Client: What surface does this antibody Fv cover on its target, Mini-ribonuclease 3?

Consultant: It covers a mostly helical patch, centered on two helices and the short loop between them, where alanines sit among charged side chains. The structures I describe, like every gain, loss or lack of effect, are computed estimates rather than measurements.

Client: Here is the target: MNRDAFPNGQLPGSLELAYLGDTLWDLMVRTRLVRKGGRMRDLHRAAVKQVCAKAQSDALARIEAALTEEESAVVRRARNAKQTPPRNADPGDYHRATALEALVGWLYLNGQTARMDELMNAALPEEK

And here is the starting design: VH: QITLKESGPTLVKPTQTLTLTCTVSGFSLTKYGVHWIRQPPGKALEWLGVIWSDGDKRYNAAFMSRLTITKDNSKNQVVLTMNNMDPVDTATYYCARRSSGGRGFAYWGQGTLVTVSS VL: DIQMTQSPSSLSASVGDRVTITCKASQDISSLLAWYQQKPGKAPKLLIYDASKLQTGVPDRFSGSGYGTDFTFTISSLQPEDIATYFCQQRLSYPLTFGQGTKLEIK

Numbering runs sequentially along each chain, without an antibody scheme. How are the variants compared?

Consultant: Each is made from the best design so far, called the reference, and judged against it. Binder residues carry the label VH or VL, and all others belong to the target.

Client: What does VH R98K, in CDR-H3, do?

Consultant: The calculation strongly disfavors it. The arginine donates a hydrogen bond to the backbone of target A65, and with lysine the complex has no reliable pose. Both residues are positive, so arginine's reach or its flat guanidinium group probably matters beyond charge alone.

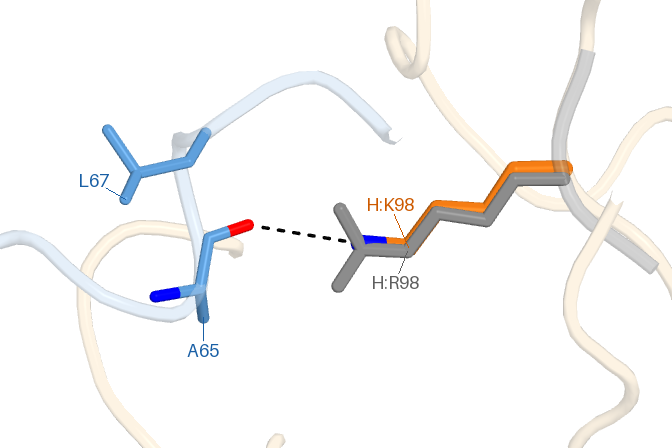
VH R98K beside target A65 and L67, with the old side chain gray, the new one orange and target residues blue. Each close-up shows one of several predicted models, with close polar atoms joined by dashes; the text follows the consensus of the predictions, so the two can differ.

Client: And VH D54Q, in CDR-H2?

Consultant: It is disfavored by a wide margin. The aspartate forms a salt bridge with target R76, whereas the glutamine variant cannot be placed with confidence. An amide can make hydrogen bonds, but it lacks the charge to complement arginine, which may explain the loss.

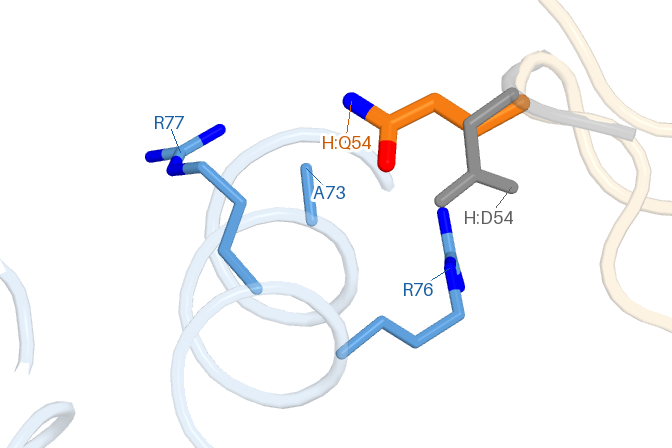
VH D54Q with target A73, R76 and R77.

Client: How does VH R98N fare?

Consultant: Asparagine is heavily disfavored. No dependable pose emerges to show what replaces the bond to target A65. Asparagine can donate hydrogen bonds, but it is neutral and plausibly too short to reach that backbone.

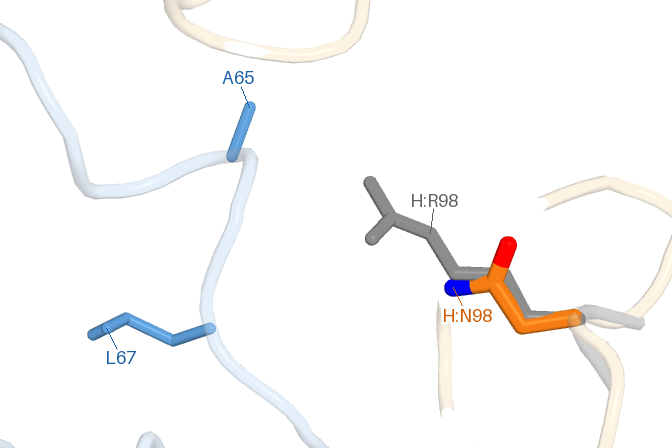
VH R98N near target A65 and L67.

Client: What about VL L92Q, in CDR-L3?

Consultant: This edit is sharply disfavored. The leucine rests against target R62 and I63, while its backbone hydrogen-bonds to the backbone of A65 and A66. With glutamine the arrangement is uncertain. My inference is that the nonpolar side chain helps hold the two backbones together, a job a polar amide does poorly.

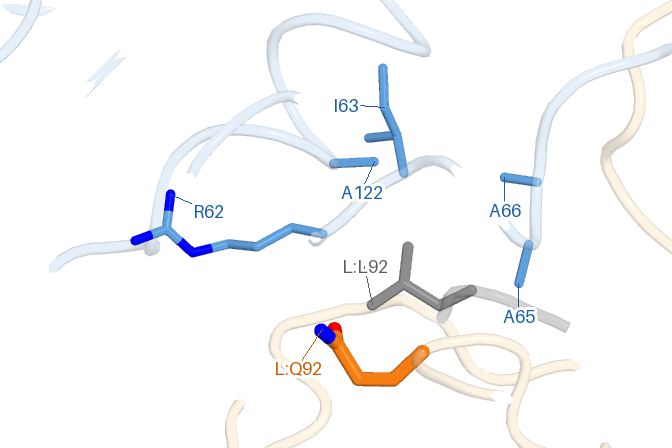
VL L92Q among target R62, I63, A65, A66 and A122.

Client: And lysine there, VL L92K?

Consultant: The calculation disfavors it strongly too, and gives no trustworthy pose. Lysine has a hydrocarbon stem, but it lacks leucine's branched end and would bring a positive charge close to target R62. Either difference could spoil the fit.

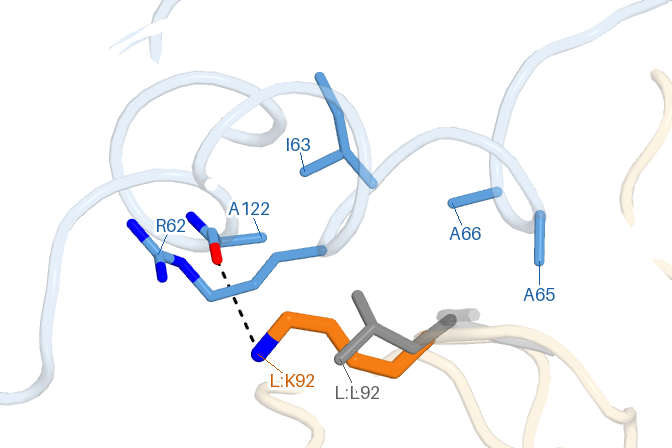
VL L92K with target R62, I63, A65, A66 and A122.

Client: What happens with VH R98S?

Consultant: Serine is greatly disfavored, and the binder's placement is again unresolved. Its small hydroxyl is unlikely to span the distance that arginine covers to target A65. Taken with lysine and asparagine, it suggests that this position needs both length and arginine's hydrogen-bonding geometry.

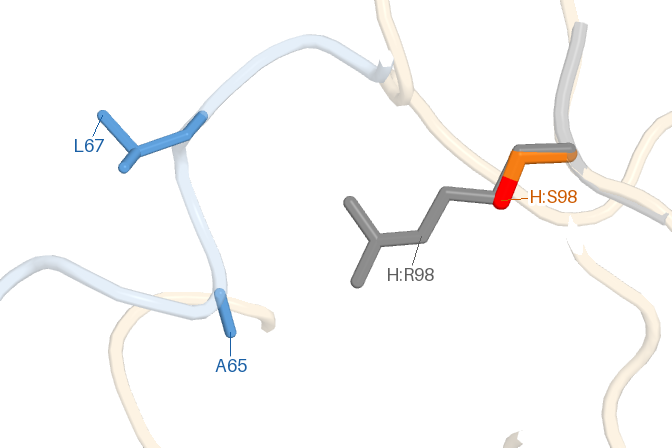
VH R98S laid onto the reference pose, beside target A65 and L67.

Client: VH D54E keeps the negative charge. How does it compare?

Consultant: It is disfavored, though less severely than glutamine. Glutamate still forms the salt bridge with target R76, so the contacts alone do not explain the drop. Perhaps the extra methylene is awkward in a space that aspartate already spans.

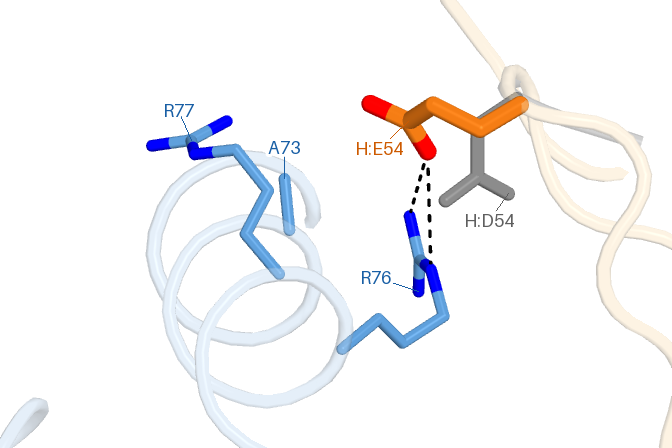
VH D54E alongside target A73, R76 and R77.

Client: What about its neighbor, VH S53H?

Consultant: That variant is strongly disfavored. The serine hydrogen-bonds to target E69 through its backbone, and histidine leaves no convincing pose. Any residue here other than proline could in principle offer that bond, so I suspect the ring's bulk disturbs the loop's approach.

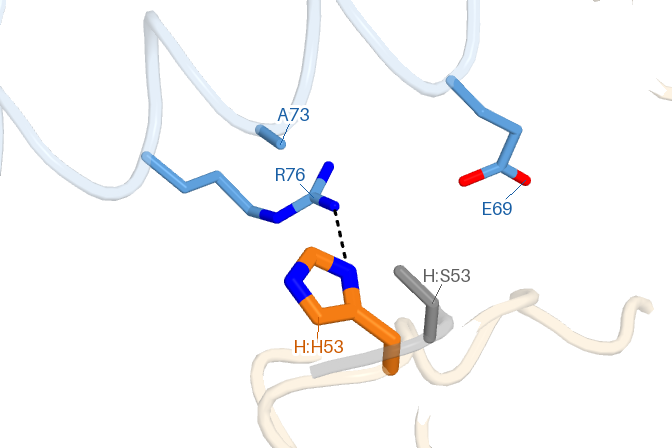
VH S53H with target E69, A73 and R76.

Client: How does VL L92V come out?

Consultant: It comes out heavily disfavored, with no secure placement on the target. Valine is nonpolar but shorter than leucine, and it branches next to the backbone. All three replacements here are consistent with a need for leucine's particular shape against target R62 and I63.

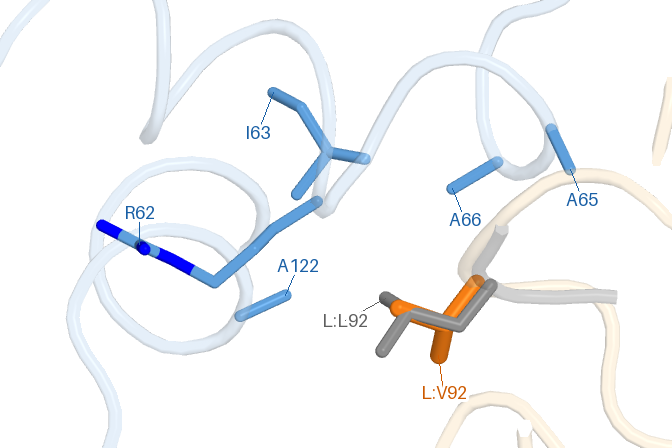
VL L92V near target R62, I63, A65, A66 and A122.

Client: And the charge reversal VH D54K?

Consultant: The calculation disfavors it by a large margin. The salt bridge from this position to target R76 disappears, and lysine finds no lasting partner. VH D56 forms its own bridge to R76, apparently without making up the loss. The series points to a short, acidic side chain at VH position 54.

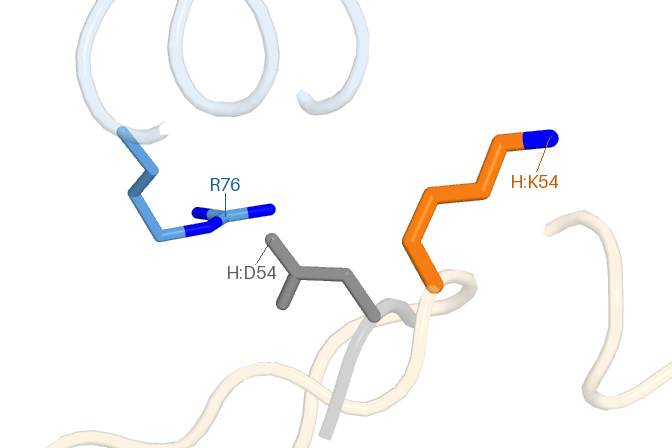
VH D54K beside target R76.

Client: What does VH S53I give?

Consultant: It gives a sharply disfavored variant. The backbone hydrogen bond to target E69 is lost, and isoleucine only grazes E69, A73 and R76. As with histidine, a larger side chain seems to keep the loop from settling against the helix.

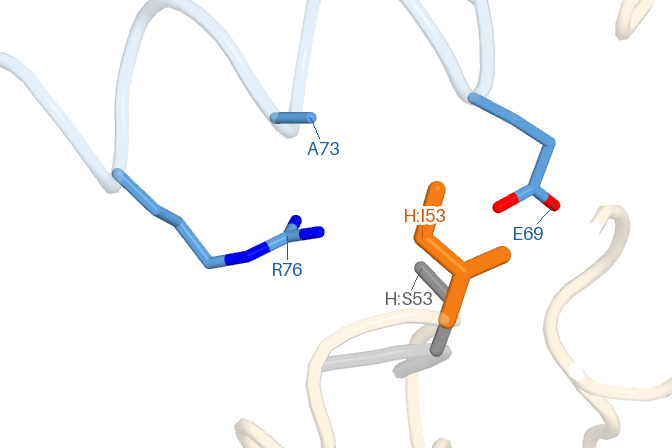
VH S53I among target E69, A73 and R76.

Client: What about VL Y94F, in CDR-L3?

Consultant: This edit is favored by the calculation, and the variant becomes the reference. Both rings lie against target E64 and A65, so that packing does not need the hydroxyl. The new contacts appear elsewhere: VH Y32 leans on target E69, while VH R98 adds a salt bridge to E69 and a hydrogen bond to the backbone of L67. Removing the hydroxyl may let the whole Fv seat a little differently.

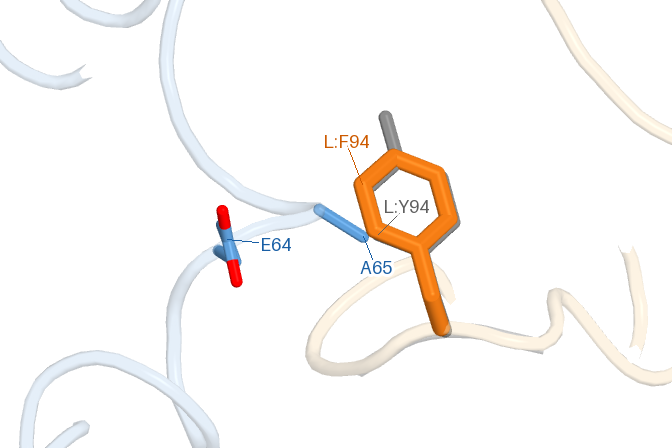
VL Y94F with target E64 and A65.

Client: With VL Y94F carried forward, what does VL Q27L do?

Consultant: The calculation is essentially indifferent, so the edit is not kept. This CDR-L1 glutamine only brushes target R62, and leucine makes no persistent contact. There seems little to gain or lose at this edge of the interface.

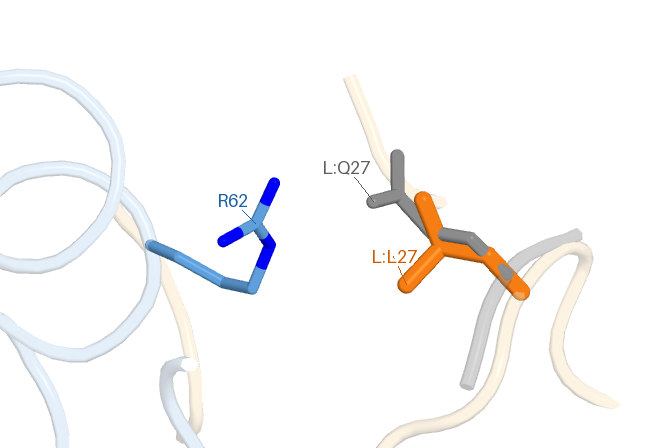
VL Q27L near target R62.

Client: And VH G101H, in CDR-H3?

Consultant: It is disfavored. Histidine, like glycine, merely skims target T68, but other contacts shift. Target E69 loses its packing with VH Y32 and its salt bridge with VH R98, although it gains hydrogen bonds from VH S53. VH R103 also comes close to target R115, putting like charges together. Glycine's flexibility may permit a loop shape that avoids these costs.

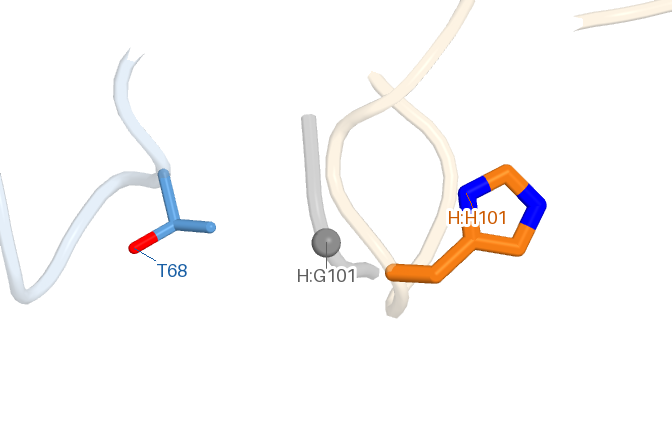
VH G101H beside target T68.

Client: How does VL L32F, in CDR-L1, fare?

Consultant: The calculation favors it, and it joins VL Y94F in the reference. Leucine hardly reaches target A66 and A122, whereas phenylalanine packs against both and against E118. Alanines leave room on a helix surface, which the broader ring plausibly fills. VH D54 also gains packing against target R76.

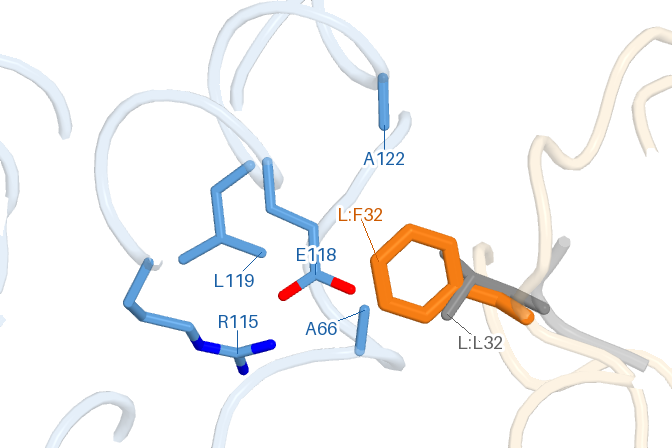
VL L32F with target A66, R115, E118, L119 and A122.

Client: What happens with VH G33S, in CDR-H1?

Consultant: Serine is favored and is carried forward into the reference. It retains glycine's backbone hydrogen bond to target E69 and adds another through its hydroxyl. A carboxylate can accept several hydrogen bonds, so a small donor probably makes fuller use of it without crowding.

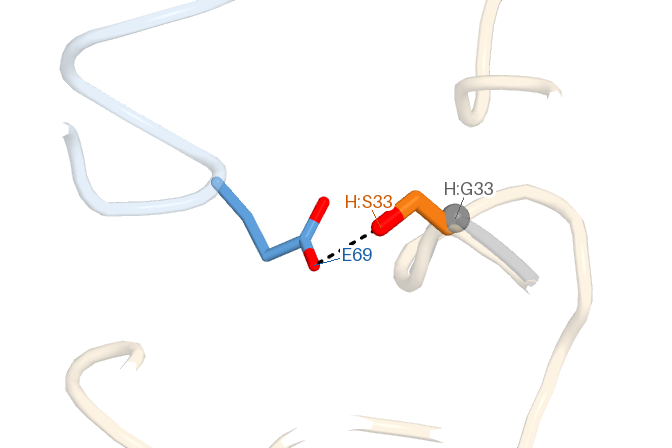
VH G33S next to target E69.

Client: And VL L96Y, in CDR-L3?

Consultant: It is neither favored nor disfavored to any clear degree, and the reference stands. Leucine has only glancing contact with target A65, while tyrosine presses against it and hydrogen-bonds to its backbone. These added contacts do not explain the neutral result, though the cost of burying a large polar group might offset them.

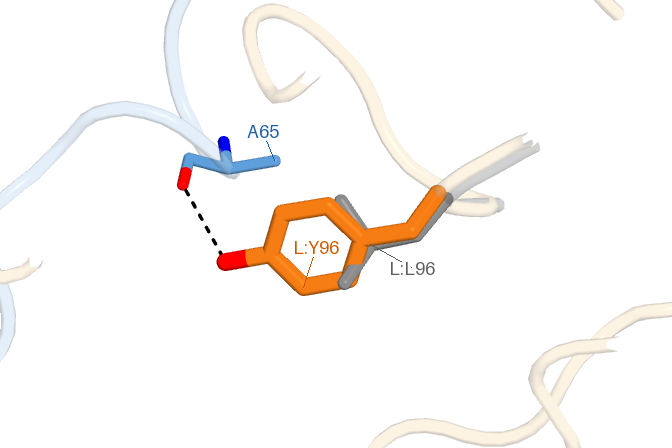
VL L96Y beside target A65.

Client: Which design is best overall?

Consultant: The one with VH G33S and VL L32F/Y94F. The calculation strongly favors it over the start, and its interface is predicted with confidence. Its sequence is: VH: QITLKESGPTLVKPTQTLTLTCTVSGFSLTKYSVHWIRQPPGKALEWLGVIWSDGDKRYNAAFMSRLTITKDNSKNQVVLTMNNMDPVDTATYYCARRSSGGRGFAYWGQGTLVTVSS VL: DIQMTQSPSSLSASVGDRVTITCKASQDISSFLAWYQQKPGKAPKLLIYDASKLQTGVPDRFSGSGYGTDFTFTISSLQPEDIATYFCQQRLSFPLTFGQGTKLEIK

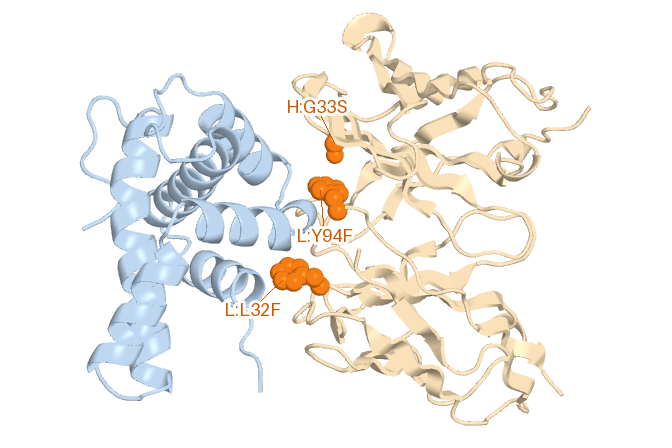
The whole final complex, with the target pale blue, the binder pale orange and the side chains of VH G33S and VL L32F/Y94F as orange spheres.

Client: So what does this target want from a binder?

Consultant: The predictions favor polar contacts from VH and closely fitted packing from VL. In VH, they favor arginine at 98, reaching the target backbone at A65 and L67 and pairing with E69. That glutamate also takes hydrogen bonds from a small donor, VH S33, and packing from VH Y32. Target R76 is best matched by the short acid VH D54, with VH W52 alongside. Salt bridges from VH D56 to target R79 and from VH R58 to target E64 are also modelled, though no edit tests them.

In VL, the predictions favor leucine at 92, against target R62 and I63, where it and VL R91 pair with the target backbone. They also favor phenylalanine at VL 94, over target E64 and A65, and at VL 32, over target A66, E118 and A122.

They argue against replacing VH R98 or VL L92, even with similar residues, and against lengthening VH D54 or removing its negative charge. Bulk at VH S53 or VH G101 is also disfavored. Leucine at VL 27 and tyrosine at VL 96 bring no predicted benefit, and the latter shows that an added contact does not by itself make a better design.